The target was an OmpA-like domain-containing protein from Bacteroidota, of which the sequence used here may represent a single domain.

Target sequence: MKEKKEFIDPYILEIKLKKIEVGGSVVLRNVFFDTGSYELLPESKSELKRLIDFLINNKTLTIELEGHTDNVGSEEMNLNLSEMRAEAVYKYCVSKGIEESRMIFKGYGYSQPIASNDTPEGRALNRRTEFKITRK

Starting sequence of the 74-residue minibinder: MEEYVRALVKRAKELGIEEEDLRIAIPLFKLFVKKRGKEVESMTDEEAVEEFLKGMEGELKERARRRRERRARQ

In silico complex, binder last:
Amino acid sequence: MKEKKEFIDPYILEIKLKKIEVGGSVVLRNVFFDTGSYELLPESKSELKRLIDFLINNKTLTIELEGHTDNVGSEEMNLNLSEMRAEAVYKYCVSKGIEESRMIFKGYGYSQPIASNDTPEGRALNRRTEFKITRK
Amino acid sequence: MEEYVRALVKRAKELGIEEEDLRIAIPLFKLFVKKRGKEVESMTDEEAVEEFLKGMEGELKERARRRRERRARQ
């Protein structure tokens, strides 16, 4: 039983307990964007610190930062928005010392939902960033 | 500022789009134009602005709704 795990990110814990695998995507659950925005909210910084520490402790890894949206707006707009969301995470990591050559970024628009777009709660879950390990 | 960006700003003001939304929209519009400019150069600035804003309409409406909800809680 896990007690007092406020702000504990279960996916970071899962990564430490499992083998790191090329091709697996990990949701950055606490990287937040307002609707229609690609600006990182202040609450995202602790999650991004965990990603940065992971990359520092695993210096041979390269990743793809992957942006996603809900289904509000056109497909084209959401491809662009998701790319800018992934880029915002990328630029933040670079600003904290991660080599540019270790990361690429890509937008997926709303093509890969993880929850229903019919509810505000589901749409908030779809407004997310993931990372995928592309090389060990 | 470049002419096509000025077309967006002018149109946004005519439509009453708030400054915080315009700040978000301008870089998205630049990316929209950049990606389309590689494939087709037949659009006028005004046509590009209208098409961009149509694609962003849902997001703009949702952002306005959320602002109203925040203000109602205050």

The site comprised a target loop running from D34 to E39, a second loop from V72 to S74, and a helical surface extending from E76 to M84. The binder met it with its second and fourth helices. Each mutant was made from the best design so far, termed the parent sequence, and compared with it. All structures and binding effects described here were predicted computationally and are not experimental observations.

## Mutant E62D

Against the target, E62D made for a far worse predicted binder. In the parent sequence, E62 on the fourth helix rested against target T35, whereas the mutant could not be placed with confidence. Aspartate keeps the charge but is one methylene shorter, suggesting that reach mattered, although so small a contact hardly explains so large a loss.

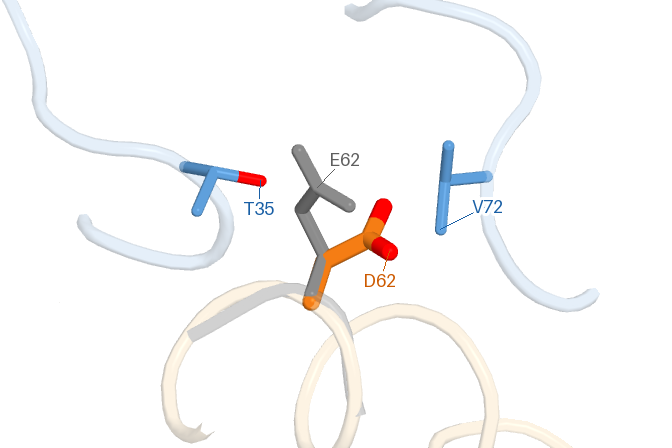
E62D is overlaid on the parent pose near target T35 and V72, with the old side chain in gray, the new one in orange and target residues in blue. These views use one predicted model apiece and draw its polar contacts as dashes; the discussion ignores those that don't recur across predictions.

## Mutant L28P

L28P was classed as strongly affinity-lowering in the predictions. L28, on the second helix, had nestled among target Y38, N80, L81 and M84, and no reliable binding arrangement emerged for the mutant. Proline offers less nonpolar bulk and lacks a backbone amide hydrogen, so it may have both vacated this patch and distorted the helix beside the existing P27.

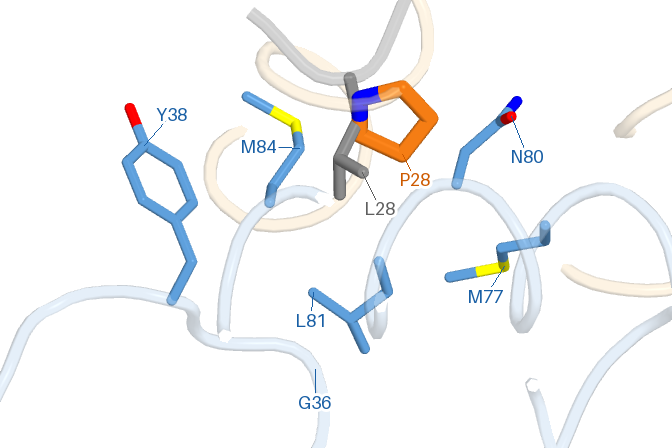
L28P is shown with target Y38, N80, L81 and M84.

## Mutant I24N

The I24N mutant was predicted to bind far more weakly than the parent sequence. I24, on the second helix, had lain against target S37, Y38 and E39, with a backbone hydrogen bond to Y38. The mutant's position on the target was uncertain, perhaps because a polar amide could not replace the close fit of a branched hydrocarbon.

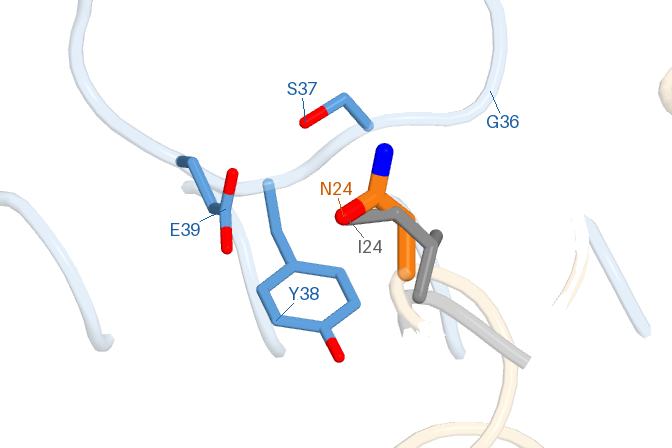
I24N is superimposed on the parent pose beside target S37, Y38 and E39.

## Mutant P27L

Set against the parent sequence, P27L was computed to bind much more weakly. The ring of P27 had touched target Y38 and M84, but the mutant yielded no dependable complex. Since leucine is also nonpolar, proline's compact shape or its influence on the second helix was probably what mattered.

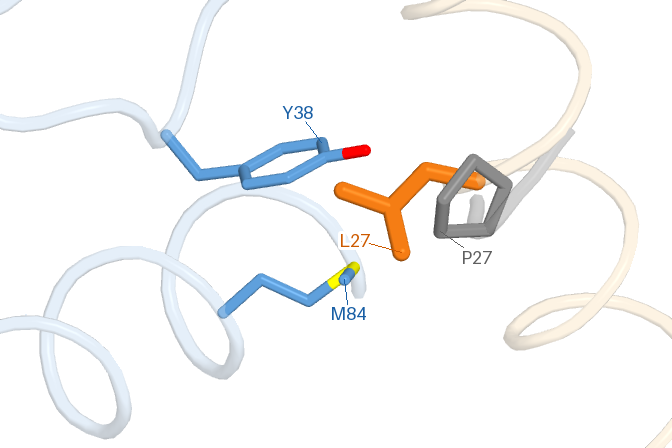
P27L is laid onto the parent pose next to target Y38 and M84.

## Mutant R36Y

When R36Y was introduced, predicted affinity fell sharply. R36, on the binder's second helix, had formed a salt bridge with target E76, and the mutant had no well-defined binding mode. Tyrosine is neutral and less flexible, so the loss of this charge pair was a plausible cause.

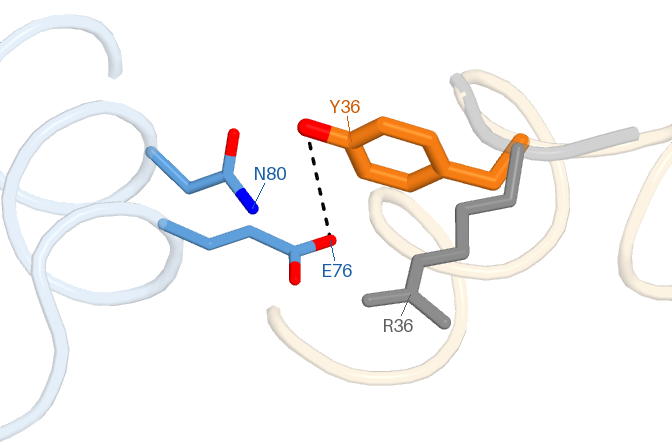
R36Y is shown near target E76 and N80.

## Mutant F32L

F32L made for a much poorer binder in the model. F32, on the second helix, had leaned on target E76, whereas the mutant could not be reliably positioned. The broad ring may have covered the glutamate's aliphatic stem, or supported the binder's own fold, in a way that leucine could not.

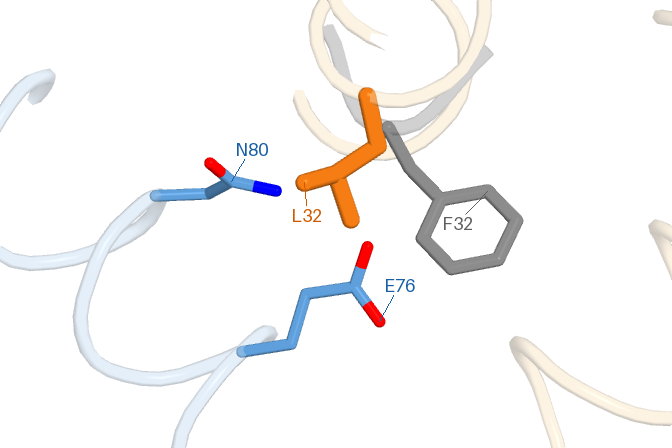
F32L is overlaid on the parent pose with target E76 and N80.

## Mutant I24M

The predictions marked I24M as affinity-lowering. Methionine kept the backbone hydrogen bond and packing with target Y38 but lost isoleucine's contacts with target S37 and E39. Together with I24N, this suggested that nonpolar character helped to preserve the pose, while a branched shape fitted the loop more fully.

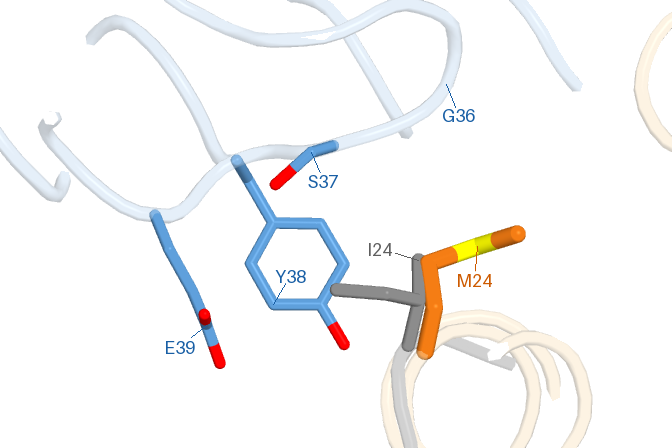
I24M is shown against target S37, Y38 and E39.

## Mutant G58A

The G58A mutant was predicted to bind more strongly than the parent sequence. G58, on the fourth helix, had made no persistent contact with the target, and alanine only grazed target V72 and G73. Alanine favors helices far more than glycine does, so a steadier helix may have contributed more than this faint contact. G58A was carried forward.

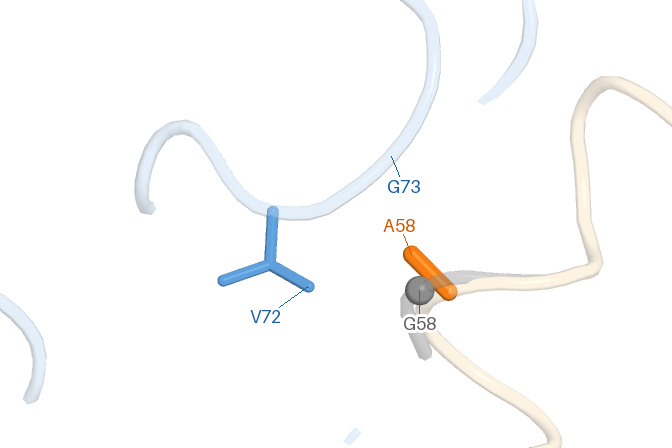
G58A is shown beside target V72 and G73.

## Mutant E59F

Compared with the parent sequence, now containing G58A, the E59F mutant was computed to bind far more tightly. E59, on the fourth helix, had hydrogen-bonded to target T35 and the G36 backbone and touched G36 and M77, but it lay close to the like-charged target D70. Phenylalanine gave up those hydrogen bonds and packed against target G36, M77 and L81.

Elsewhere, binder F52 gained contact with target M77 and binder R66 formed a hydrogen bond to target T35, while the backbone hydrogen bond between binder G55 and target S74 disappeared. Filling a nonpolar hollow and removing a charge repulsion apparently outweighed the lost bonds. E59F joined G58A in the parent sequence.

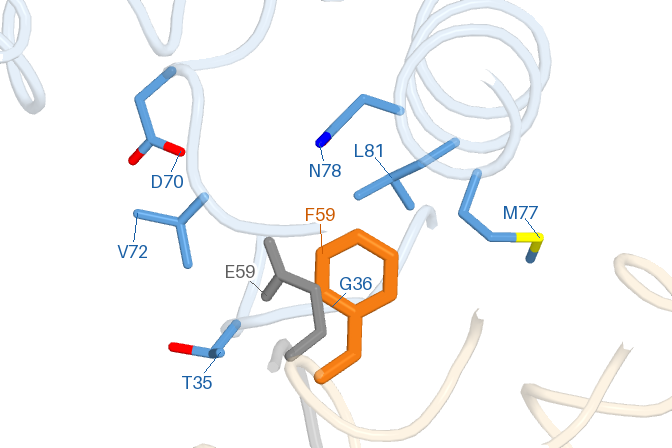
E59F is shown among target T35, G36, D70, M77 and L81.

## Mutant K35R

With K35R in the binder, predicted affinity held at about the same level. Arginine at this second-helix position retained lysine's salt bridge with target E83 and added a hydrogen bond to target N80. Either cation appeared sufficient, and the extra bond brought no evident benefit. The parent sequence kept lysine.

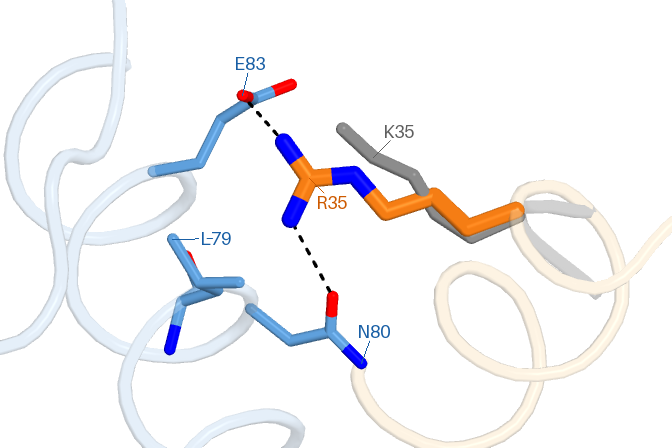
K35R is shown with target N80 and E83.

## Mutant I24R

Against the target, I24R made for a far worse predicted binder. Arginine preserved the backbone hydrogen bond to target Y38 and formed a salt bridge with target E39, while binder R66 gained another with target D34. Isoleucine's packing along the loop was lost, however. As with asparagine and methionine, the result pointed to a need for close nonpolar fit, which added charge pairs did not replace.

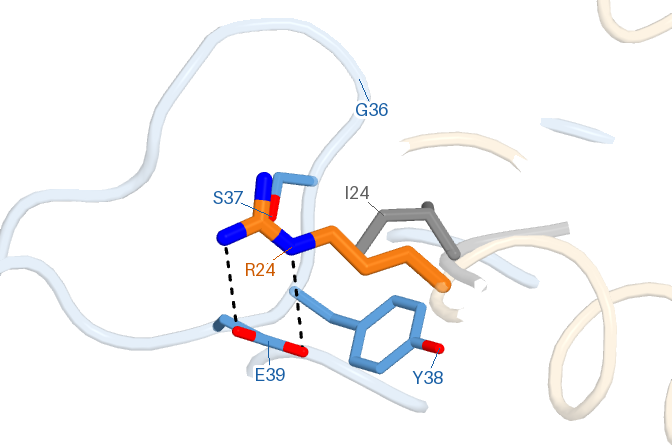
I24R is shown alongside target S37, Y38 and E39.

## Mutant T44S

T44S was classed as essentially affinity-preserving in the predictions. Position 44 lay in a binder loop, where neither threonine nor serine engaged the target consistently. Removing a methyl group so far from the interface seemed to matter little, and the change was not retained.

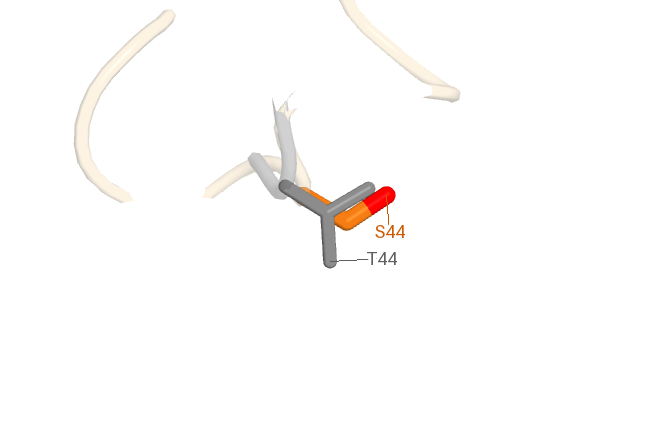
T44S is shown with no target residue near enough to be drawn.

## Mutant L31Y

The L31Y mutant was expected to bind more weakly than the parent sequence. Tyrosine kept leucine's contacts with target N80 and M84 and added packing and a hydrogen bond with target E83. However, binder I24 lost its packing and backbone hydrogen bond with target Y38, and binder L28 lost contact with target N80. The larger ring may have nudged the second helix out of place.

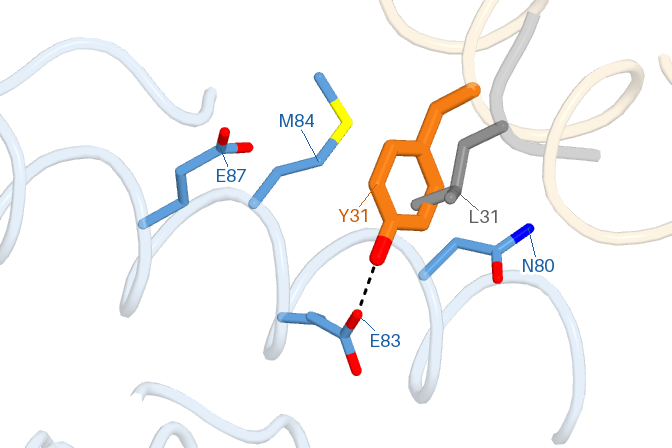
L31Y is shown near target N80, E83 and M84.

## Mutant R63F

Relative to the parent sequence, R63F gave weaker computed binding. R63, on the fourth helix, had packed against target T35 and hydrogen-bonded to its backbone. Phenylalanine touched target G36 instead, and binder L28 lost contact with target M84. The exposed loop backbone probably suited a hydrogen-bonding side chain better than an aromatic ring.

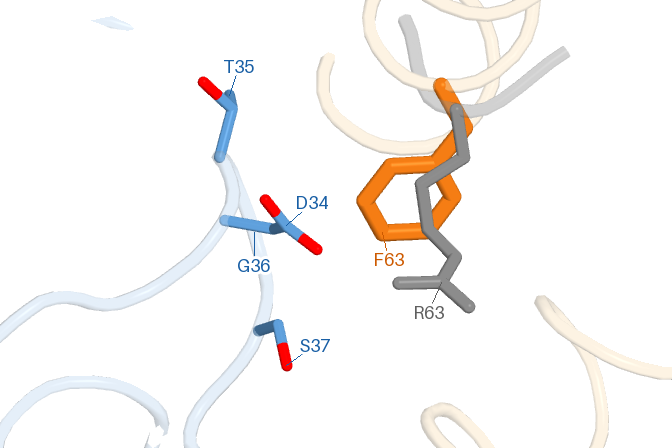
R63F is shown beside the target loop from D34 to S37.

## Mutant P27E

When P27E was introduced, predicted affinity fell. Glutamate still touched target Y38 but, unlike proline, missed target M84. Binder I24 also lost its backbone hydrogen bond to Y38, and binder L28 no longer packed on that ring. As with P27L, proline seemed to be needed for the local shape that seated the second helix.

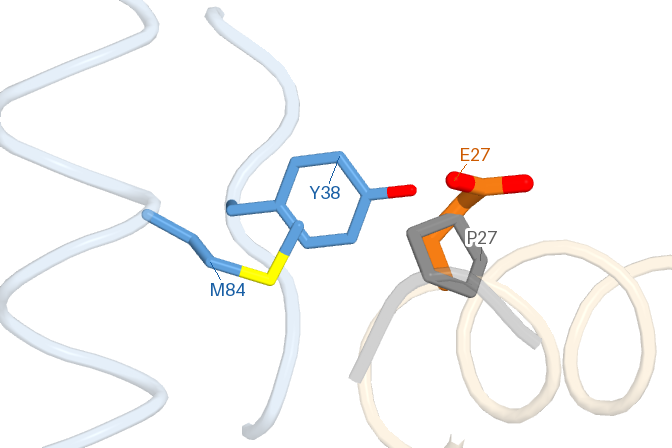
P27E is shown with target Y38 and M84.

## Mutant F59K

F59K made for a much worse binder in the model. F59 had packed against target G36, M77 and L81, whereas the lysine mutant could not be placed with any certainty. Both glutamate and lysine were thus inferior here, implying that nonpolar filling mattered more than a charge complementary to target D70.

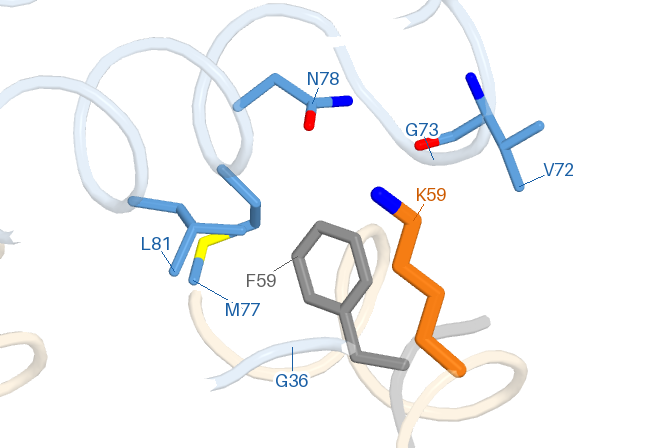
F59K is superimposed on the parent pose among target G36, M77 and L81.

## Mutant R63E

The predictions marked R63E as roughly affinity-preserving. Glutamate exchanged arginine's packing and backbone hydrogen bond at target T35 for similar interactions at target G36. Binder R23 gained a salt bridge with target D34, and binder I24 reached target G36 and L81. In return, binder I24 lost its backbone hydrogen bond to target Y38, binder L28 left Y38, and binder F52 left target M77.

These shifts apparently balanced. Alongside R63F, the result suggested that hydrogen bonding to the loop mattered more than the sign of the charge. The change was not retained.

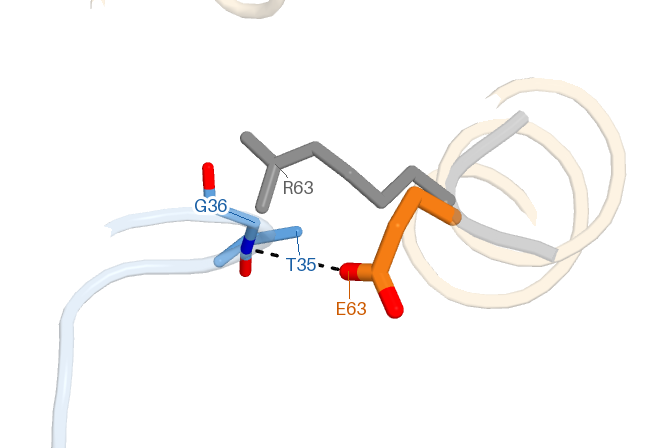
R63E is shown near target T35 and G36, with the parent binder laid onto the mutant's pose.

## Final design and target preferences

The best design overall was G58A+E59F, which had a confidently modelled interface and was predicted to bind far better than the starting sequence.

Final sequence: MEEYVRALVKRAKELGIEEEDLRIAIPLFKLFVKKRGKEVESMTDEEAVEEFLKGMEAFLKERARRRRERRARQ

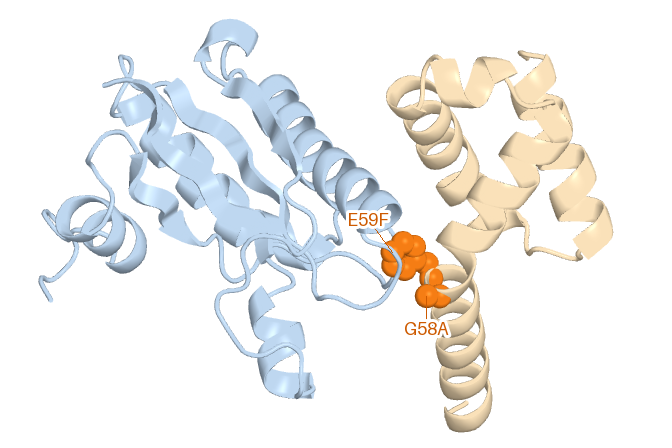
The final complex is shown with the target in pale blue, the binder in pale orange and the side chains changed by G58A+E59F as orange spheres.

The predictions favored a closely fitted nonpolar center. On the binder's second helix, branched I24, compact P27, and leucines at 28 and 31 covered target Y38, N80 and M84, while aromatic F32 lay against target E76. On the fourth helix, alanine was preferred to glycine at 58, and phenylalanine at 59 met target G36, M77 and L81, with binder F52 and M56 also contacting M77.

Around this center, the predictions favored R36 opposite target E76 and either lysine or arginine at 35 opposite target E83; binder R23 also paired with target E39, though it was never varied. Beside target T35 and G36, glutamate was preferred to aspartate at 62, and either arginine or glutamate served at 63. The changes to avoid were charged residues at 24, 27 or 59, other departures from I24 and P27, proline at 28, leucine at 32, and aromatic rings at 31, 36 or 63. New hydrogen bonds or salt bridges did not compensate in the predictions when they came at the cost of the central packing.